The target was a multi-ubiquitin domain-containing protein.

Target sequence: MTEIETQEREAGVEAVLDDIIDLEEYAKRGERPPLAKGYRLKINGEPYVVHDPKPTGREILTLAGLLPAEDYTLRVKLAGQKPHKVKLDEHVDLRHPGVEKFKALPCDQTEG

Starting minibinder sequence: GPKAMTKKQFKEVVKLIVDVLEKNGFKIKAKLIKKAAKNAKEAKLLKEDINDFFLVNDLTAEEVLKMSKKKLAELYIGWYKEYDPELYEEDQ

Computed backbone of the complex, before any changes:
């Protein structure tokens, strides 16, 4: 998965990583997102752009301004799957086929 | 920022889901939800499931509390059938 993230070489990368791709559109088509300059993702229905193809849950919450990240839970929806929790230190591979959207909610006392 | 369901909203949403399930003949699921809501550990899991239902359908608690029972039934029964199909078939 890391073969050219730092080299900027792959089918779409030859020094032309200048596009921002929409993750939800790729998930809807069942296609693996290519390496790109950035990845547009929705968090609580609002679009954001991240430039790392494998952000952590903490980084995703930070992108949305949900701070401190420890006060929130993050869930990801993969196409064809029930949403699942993303831990703060867990990396999410945005190029995994099916990554659709994210939801963040405040923790409560029973979140454990 | 984003808002979790309040305890009042959770109770109201659960009551609505149970009502639409019972009225549409899904008595097993309705009974399980009622029982889960009375147990602290199971209520936490139920709340997580309801939040996932909201996520998949792009809903908030406020929207669910304002929608018609017919619309809520369509959405929640669809959720039930898709993600718990074995129990759905038993509940028919």
């Amino acid at each position: 998965m890391t073969e050219i993230e730092t080299q900027e070489r792959e089918a779409g990368v030859e020094a032309v990583l200048d596009d921002i791709i929409d993750l939800e559109e790729y998930a809807k088509r069942g296609e693996r997102p290519p390496l790109a300059k950035g990845y547009r993702l929705k968090i609580n229905g609002e679009p954001y752009v991240v430039h790392d193809p494998k952000p952590t849950g903490r980084e995703i919450l930070t992108l949305a301004g949900l701070l401190p990240a420890e006060d929130y839970t993050l869930r990801v929806k993969l196409a064809g799957q029930k949403p699942h929790k993303v831990k703060l230190d867990e990396h999410v591979d945005l190029r995994h086929p099916g990554v659709e959207k994210f939801k963040a909610l405040p923790c409560d006392q029973t979140e454990g | 920022g984003p808002k979790a369901m309040t305890k009042k909203q959770f109770k109201e949403v659960v009551k609505l889901i149970v009502d639409v399930l019972e009225k549409n003949g899904f008595k097993i699921k309705a009974k399980l939800i009622k029982k889960a809501a009375k147990n602290a550990k199971e209520a936490k899991l139920l709340k997580e499931d309801i939040n996932d239902f909201f996520l998949v359908n792009d809903l908030t608690a406020e929207e669910v509390l304002k929608m018609s029972k017919k619309k809520l039934a369509e959405l929640y029964i669809g959720w039930y059938k898709e993600y718990d199909p074995e129990l759905y078939e038993e509940d028919q």

All structures and binding effects described here were computed by a predictive model, and none was measured experimentally.

The starting minibinder served as the template for D58G, which made predicted binding much weaker. Binder Asp58, in a loop, had formed a salt bridge with target Lys101. Glycine has no side chain to pair with that charge, which may explain why the binder could no longer be placed confidently on the target.

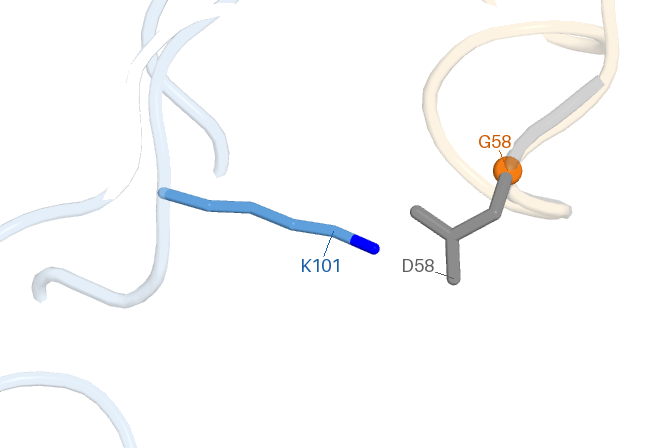
D58G overlaid on the template's pose near target Lys101, with the old side chain in gray, the new residue in orange and target residues in blue. Here and below, any dashes link polar atoms that lie close in one sampled model; only those that persist from model to model count as bonds in the text.

A4P+E90L was expected to reduce affinity sharply. In the binder, loop residue Ala4 had only grazed target Leu105 and Pro106, and Glu90 in helix 6 had no persistent partner. These sparse contacts did not explain why the candidate lacked a reliable binding mode, and neither change was tested alone.

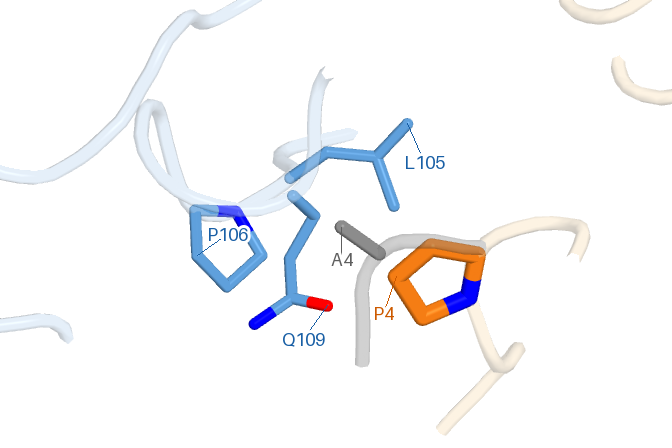
A4P with target Leu105, Pro106 and Gln109.

Y83D was predicted to impair binding. Tyr83, in binder helix 5, had rested against target Gln81 and Lys82, and with aspartate the arrangement of the complex became uncertain. A short acidic side chain apparently could not replace the ring's packing surface, even beside a lysine.

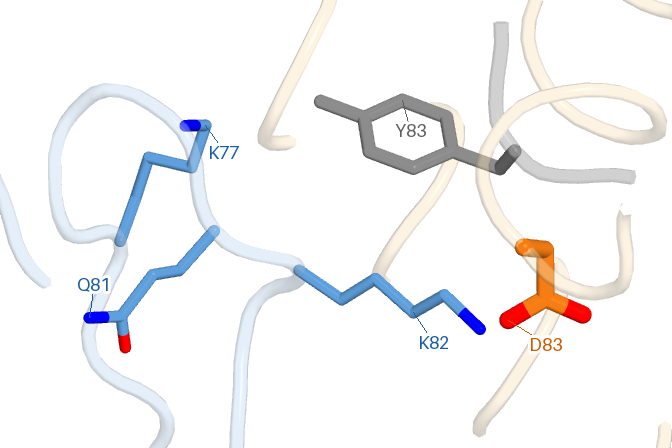
Y83D with target Lys77, Gln81 and Lys82.

Predicted binding was far weaker for P2R+D52H. Binder loop residue Pro2 had lain against target Leu66 and Tyr72, while Asp52 in binder helix 3 had formed a salt bridge with target Arg75 and packed against Pro83. The candidate had no dependable placement. Either putting a charge on a hydrophobic patch or removing the ion pair could have been responsible.

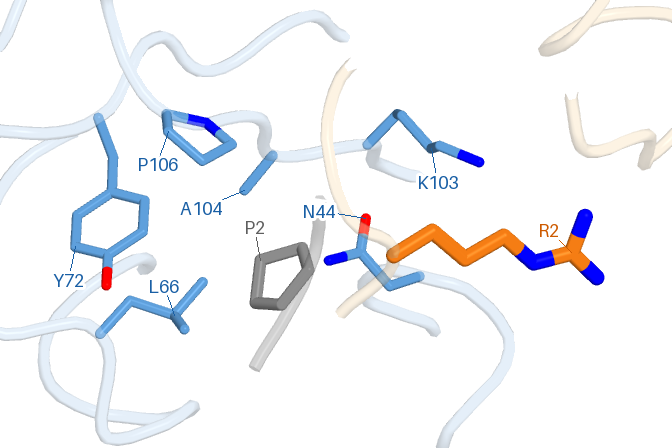
P2R overlaid on the template's pose, with target residues including Leu66, Tyr72 and Pro106.

G1N+K44S left predicted binding essentially unchanged. Neither glycine nor asparagine at the binder's N terminus engaged the target consistently. In binder helix 3, Ser44 lost the glancing contact that Lys44 had made with target Glu111, suggesting that this contact contributed little. The template was retained.

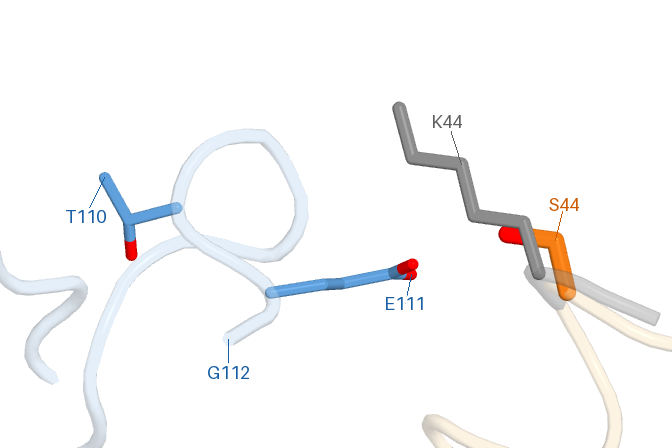
K44S with target Thr110, Glu111 and Gly112.

K44R+D58N was predicted to impair binding severely, and no convincing complex emerged. Arginine preserved the binder's positive charge near target Glu111, whereas asparagine removed the negative charge that had paired with target Lys101. Given the result for D58G, the missing salt bridge was the likelier cause, although the two changes were not separated.

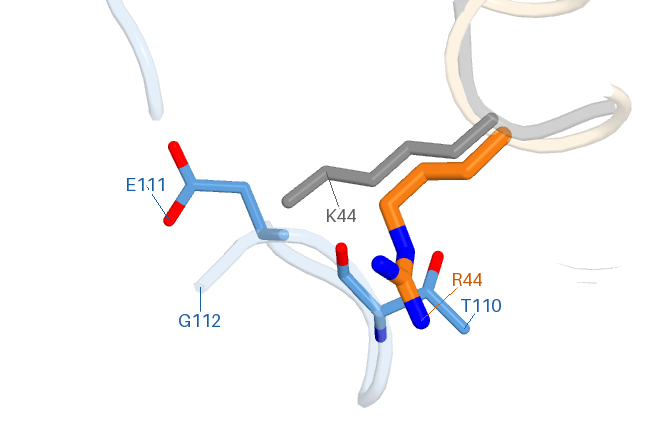
K44R overlaid on the template's pose, with target Thr110, Glu111 and Gly112.

With D52A, predicted binding was weaker and the binder's position became uncertain. Alanine could not reproduce the salt bridge from binder Asp52 to target Arg75 and offered less surface to target Pro83. Because alanine generally suits helices, lost contacts seemed a more plausible cause than a disrupted helix.

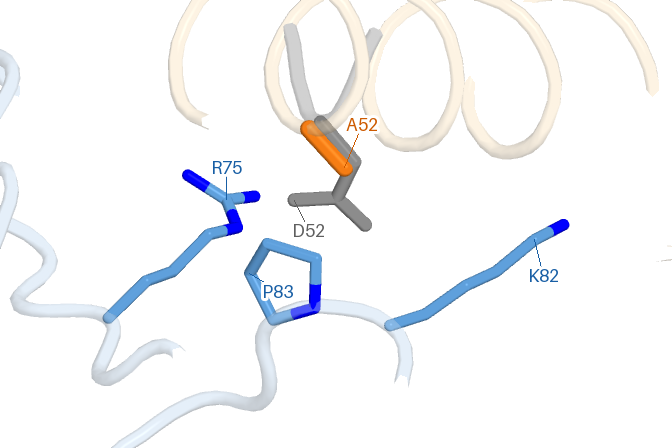
D52A with target Arg75, Lys82 and Pro83.

L55E was expected to reduce affinity greatly. Leu55, in binder helix 3, had nestled against target Pro83, Lys101 and Lys103, with a backbone hydrogen bond to Lys101. Glutamate gave no well-defined complex despite the nearby positive charges. The site probably favored nonpolar packing against the proline ring and the hydrocarbon stems of the lysines.

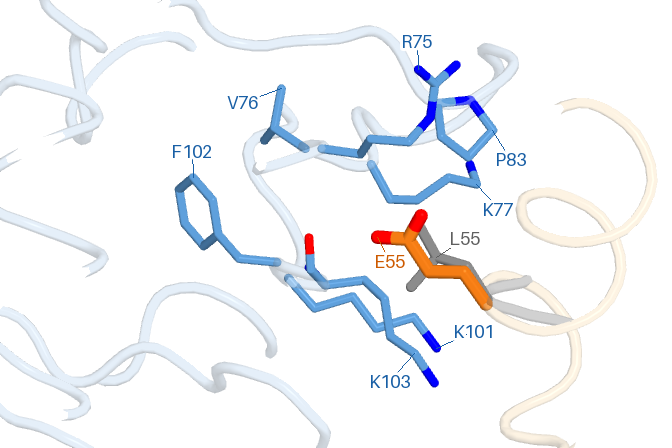
L55E overlaid on the template's pose, with target residues including Pro83, Lys101 and Lys103.

W79Y was predicted to enhance affinity, and this candidate became the template. Trp79 in binder helix 5 had packed against target Lys82, which the smaller tyrosine only brushed, so the local contact did not explain the gain. Neighboring residues may have settled more favorably: the new template had hydrogen bonds from binder Tyr83 to target Lys77 and from the backbone of binder Val56 to target Lys101.

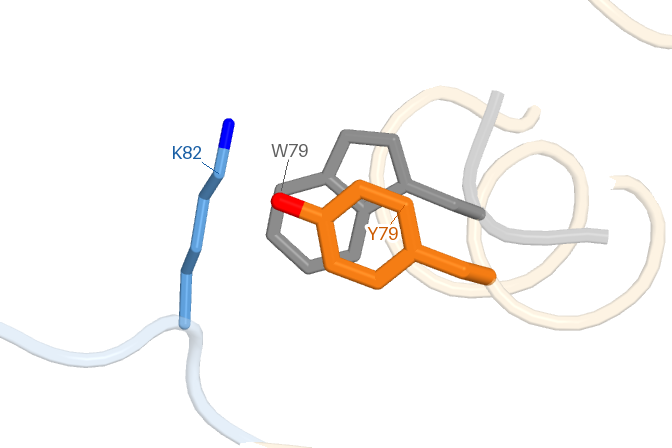
W79Y with target Lys82.

Adding E82K to this template made predicted binding weaker. Neither glutamate nor lysine at this position in binder helix 5 made a lasting target contact, but the hydrogen bonds from binder Val56 to target Lys101 and from binder Tyr83 to target Lys77 disappeared. The charge reversal may have acted indirectly, by shifting the helix or lessening attraction to the lysine-rich target surface.

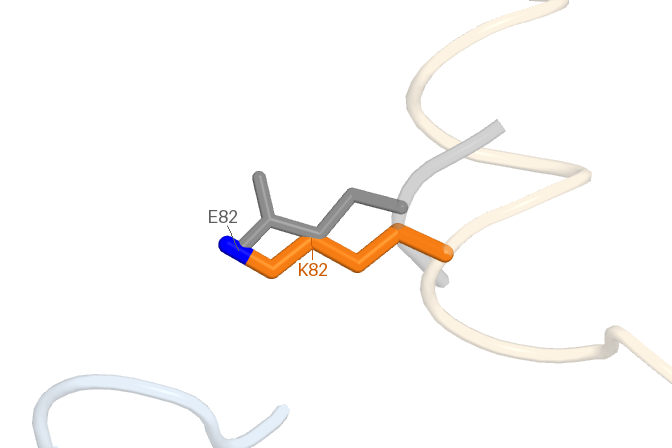
E82K, with no target residue close enough to be drawn.

For L55Q, predicted binding was much weaker. Binder Leu55 had contacted target Lys77, Pro83, Lys101 and Lys103 in the template, whereas the glutamine candidate could not be positioned reliably. Since glutamine is neutral, this result and L55E together pointed to polarity, beyond negative charge alone, as the difficulty.

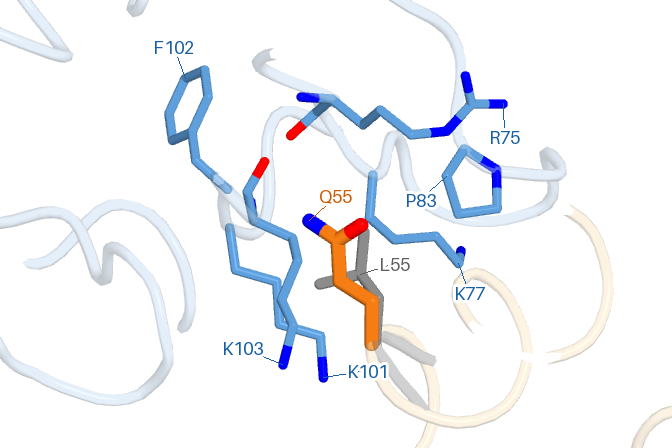
L55Q overlaid on the template's pose, with target residues including Lys77, Pro83, Lys101 and Lys103.

F26H had no appreciable effect on predicted binding and was not carried forward. This binder loop position formed no stable target contact with either ring, which probably explained its tolerance of the more polar histidine.

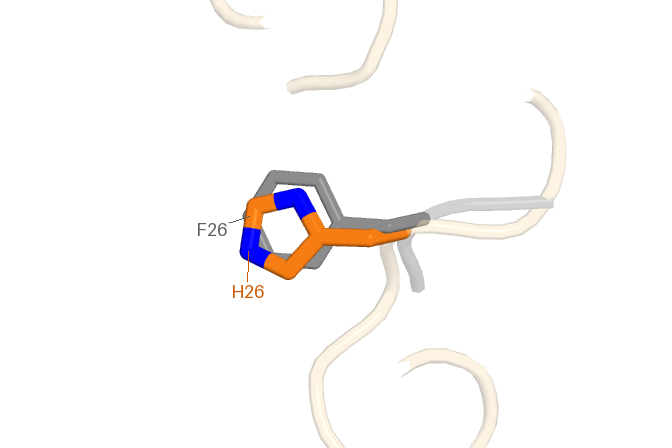
F26H, with no target residue near enough to show.

A large reduction in affinity was expected for K3I+D58R, which yielded no trustworthy binding mode. Binder loop residue Lys3 had only skimmed target Leu105 and Pro106. Binder Asp58 had paired with target Lys101 while lying near the like-charged target Glu24. Arginine might have relieved that repulsion, but it would also have set a positive charge against Lys101. The outcome fitted a need for the salt bridge, although K3I could have contributed.

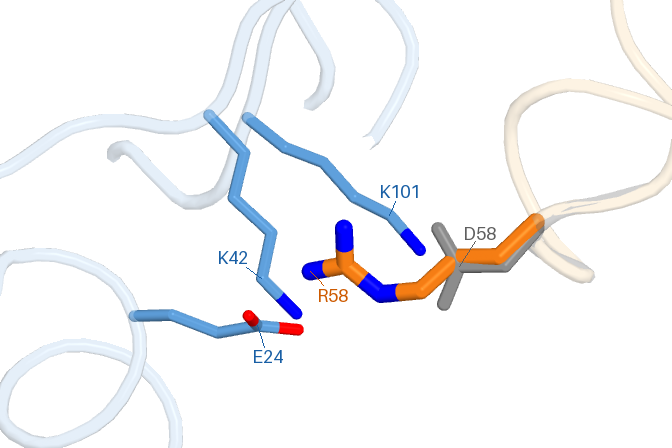
D58R overlaid on the template's pose, with target Glu24, Lys42 and Lys101.

K29L+Y79F was predicted to impair binding and left the geometry of the complex in doubt. Lys29 in binder helix 2 had no regular target partner, and binder Tyr79 had touched target Lys82 only lightly. These contacts did not reveal whether the missing tyrosine hydroxyl or the new leucine was responsible.

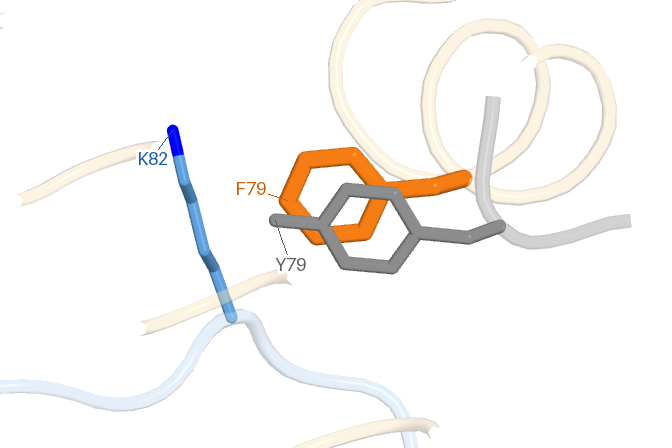
Y79F with target Lys82.

Predicted binding stayed about the same with G78A, and the template was kept. Neither residue at this position in binder helix 5 held a contact with the target, and any helix stabilization by alanine brought no evident benefit.

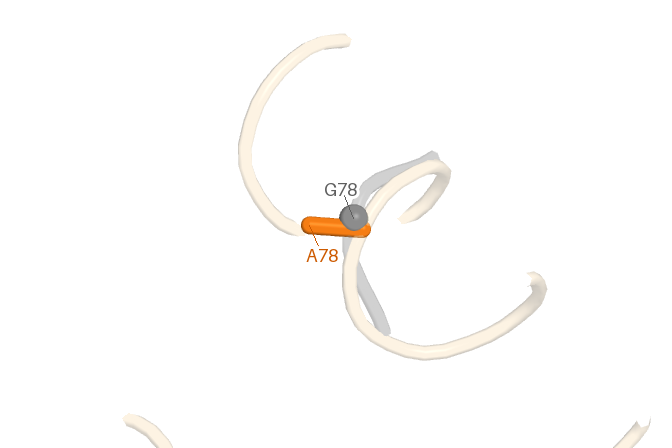
G78A, with no target residue within drawing distance.

N39D+L55F was predicted to improve binding greatly, and both changes entered the template. Binder Phe55 kept leucine's packing against target Lys77, Pro83, Lys101 and Lys103, along with the backbone hydrogen bond to Lys101, and also reached target Arg75, Val76 and Phe102. The larger nonpolar ring plausibly covered these strands more fully, consistent with the poor predictions for glutamate and glutamine. Binder loop position 39 made no sustained target contact before or after, so L55F was the likelier contributor, but it was not tested alone.

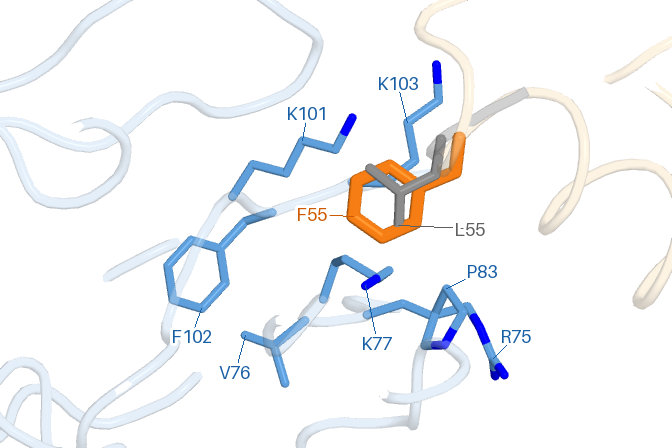
L55F with target Arg75, Val76, Lys77, Pro83, Lys101, Phe102 and Lys103.

On that template, D52Y+Y83L made predicted binding far weaker, with no credible placement of the binder. Tyrosine removed the charge through which binder Asp52 had paired with target Arg75 and added bulk beside target Pro83. Leucine could not supply the hydrogen bond from binder Tyr83 to target Lys77, nor a ring to lie against target Gln81 and Lys82. Both losses may have mattered, as D52A and Y83D had suggested.

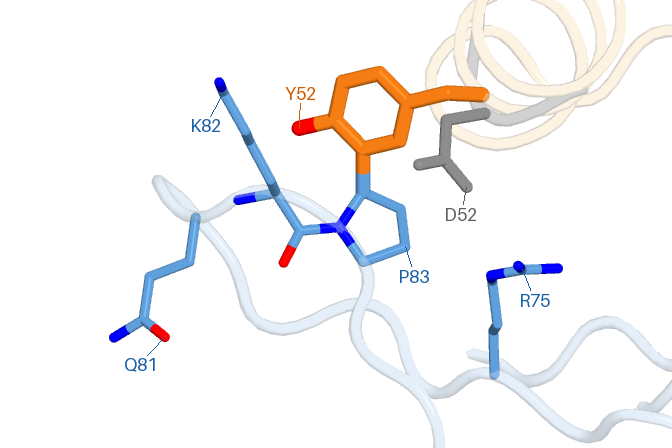
D52Y with target Arg75, Gln81, Lys82 and Pro83.

The best design overall carried N39D+L55F+W79Y. Its interface was modelled with confidence, and its predicted binding was much stronger than that of the starting minibinder.

Final sequence: GPKAMTKKQFKEVVKLIVDVLEKNGFKIKAKLIKKAAKDAKEAKLLKEDINDFFFVNDLTAEEVLKMSKKKLAELYIGYYKEYDPELYEEDQ

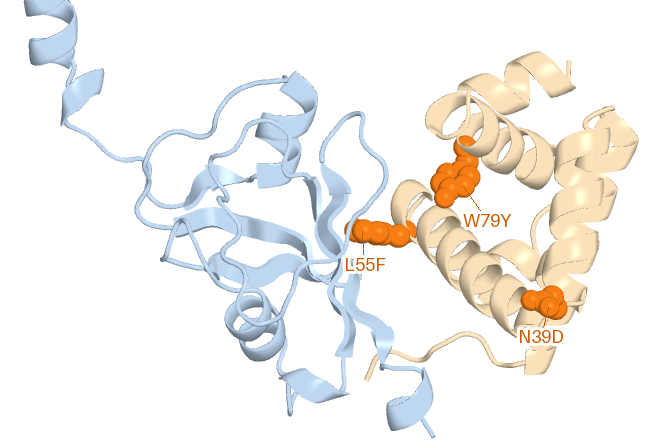
The whole final complex, with the target in pale blue, the binder in pale orange and the side chains changed by N39D+L55F+W79Y as orange spheres.

Taken together, the predictions favored a binder that met this lysine- and arginine-rich surface with a nonpolar center flanked by acidic side chains. At the center, binder Phe55 spread across the target strands bearing Arg75 to Lys77 and Lys101 to Lys103, while binder Val56 rested on target Lys77 and Pro83. Around them, binder Asp49, Asp52 and Asp58 paired with target Lys82, Arg75 and Lys101, respectively. Tyrosine suited binder position 83, where it offered both packing and a hydrogen bond, and was preferred to tryptophan at position 79 for less certain reasons. Binder Pro2 covered target Leu66 and Tyr72, and binder Asn51 met target Leu105, although Pro2 was never changed alone and Asp49, Asn51 and Val56 were never varied.

The predictions argued against polar side chains at binder position 55, removal of the negative charge at 52 or 58, loss of the tyrosine at 83 and charge reversal at 82. The changes G1N+K44S, F26H and G78A, all outside the main contacts, were tolerated but offered no predicted gain.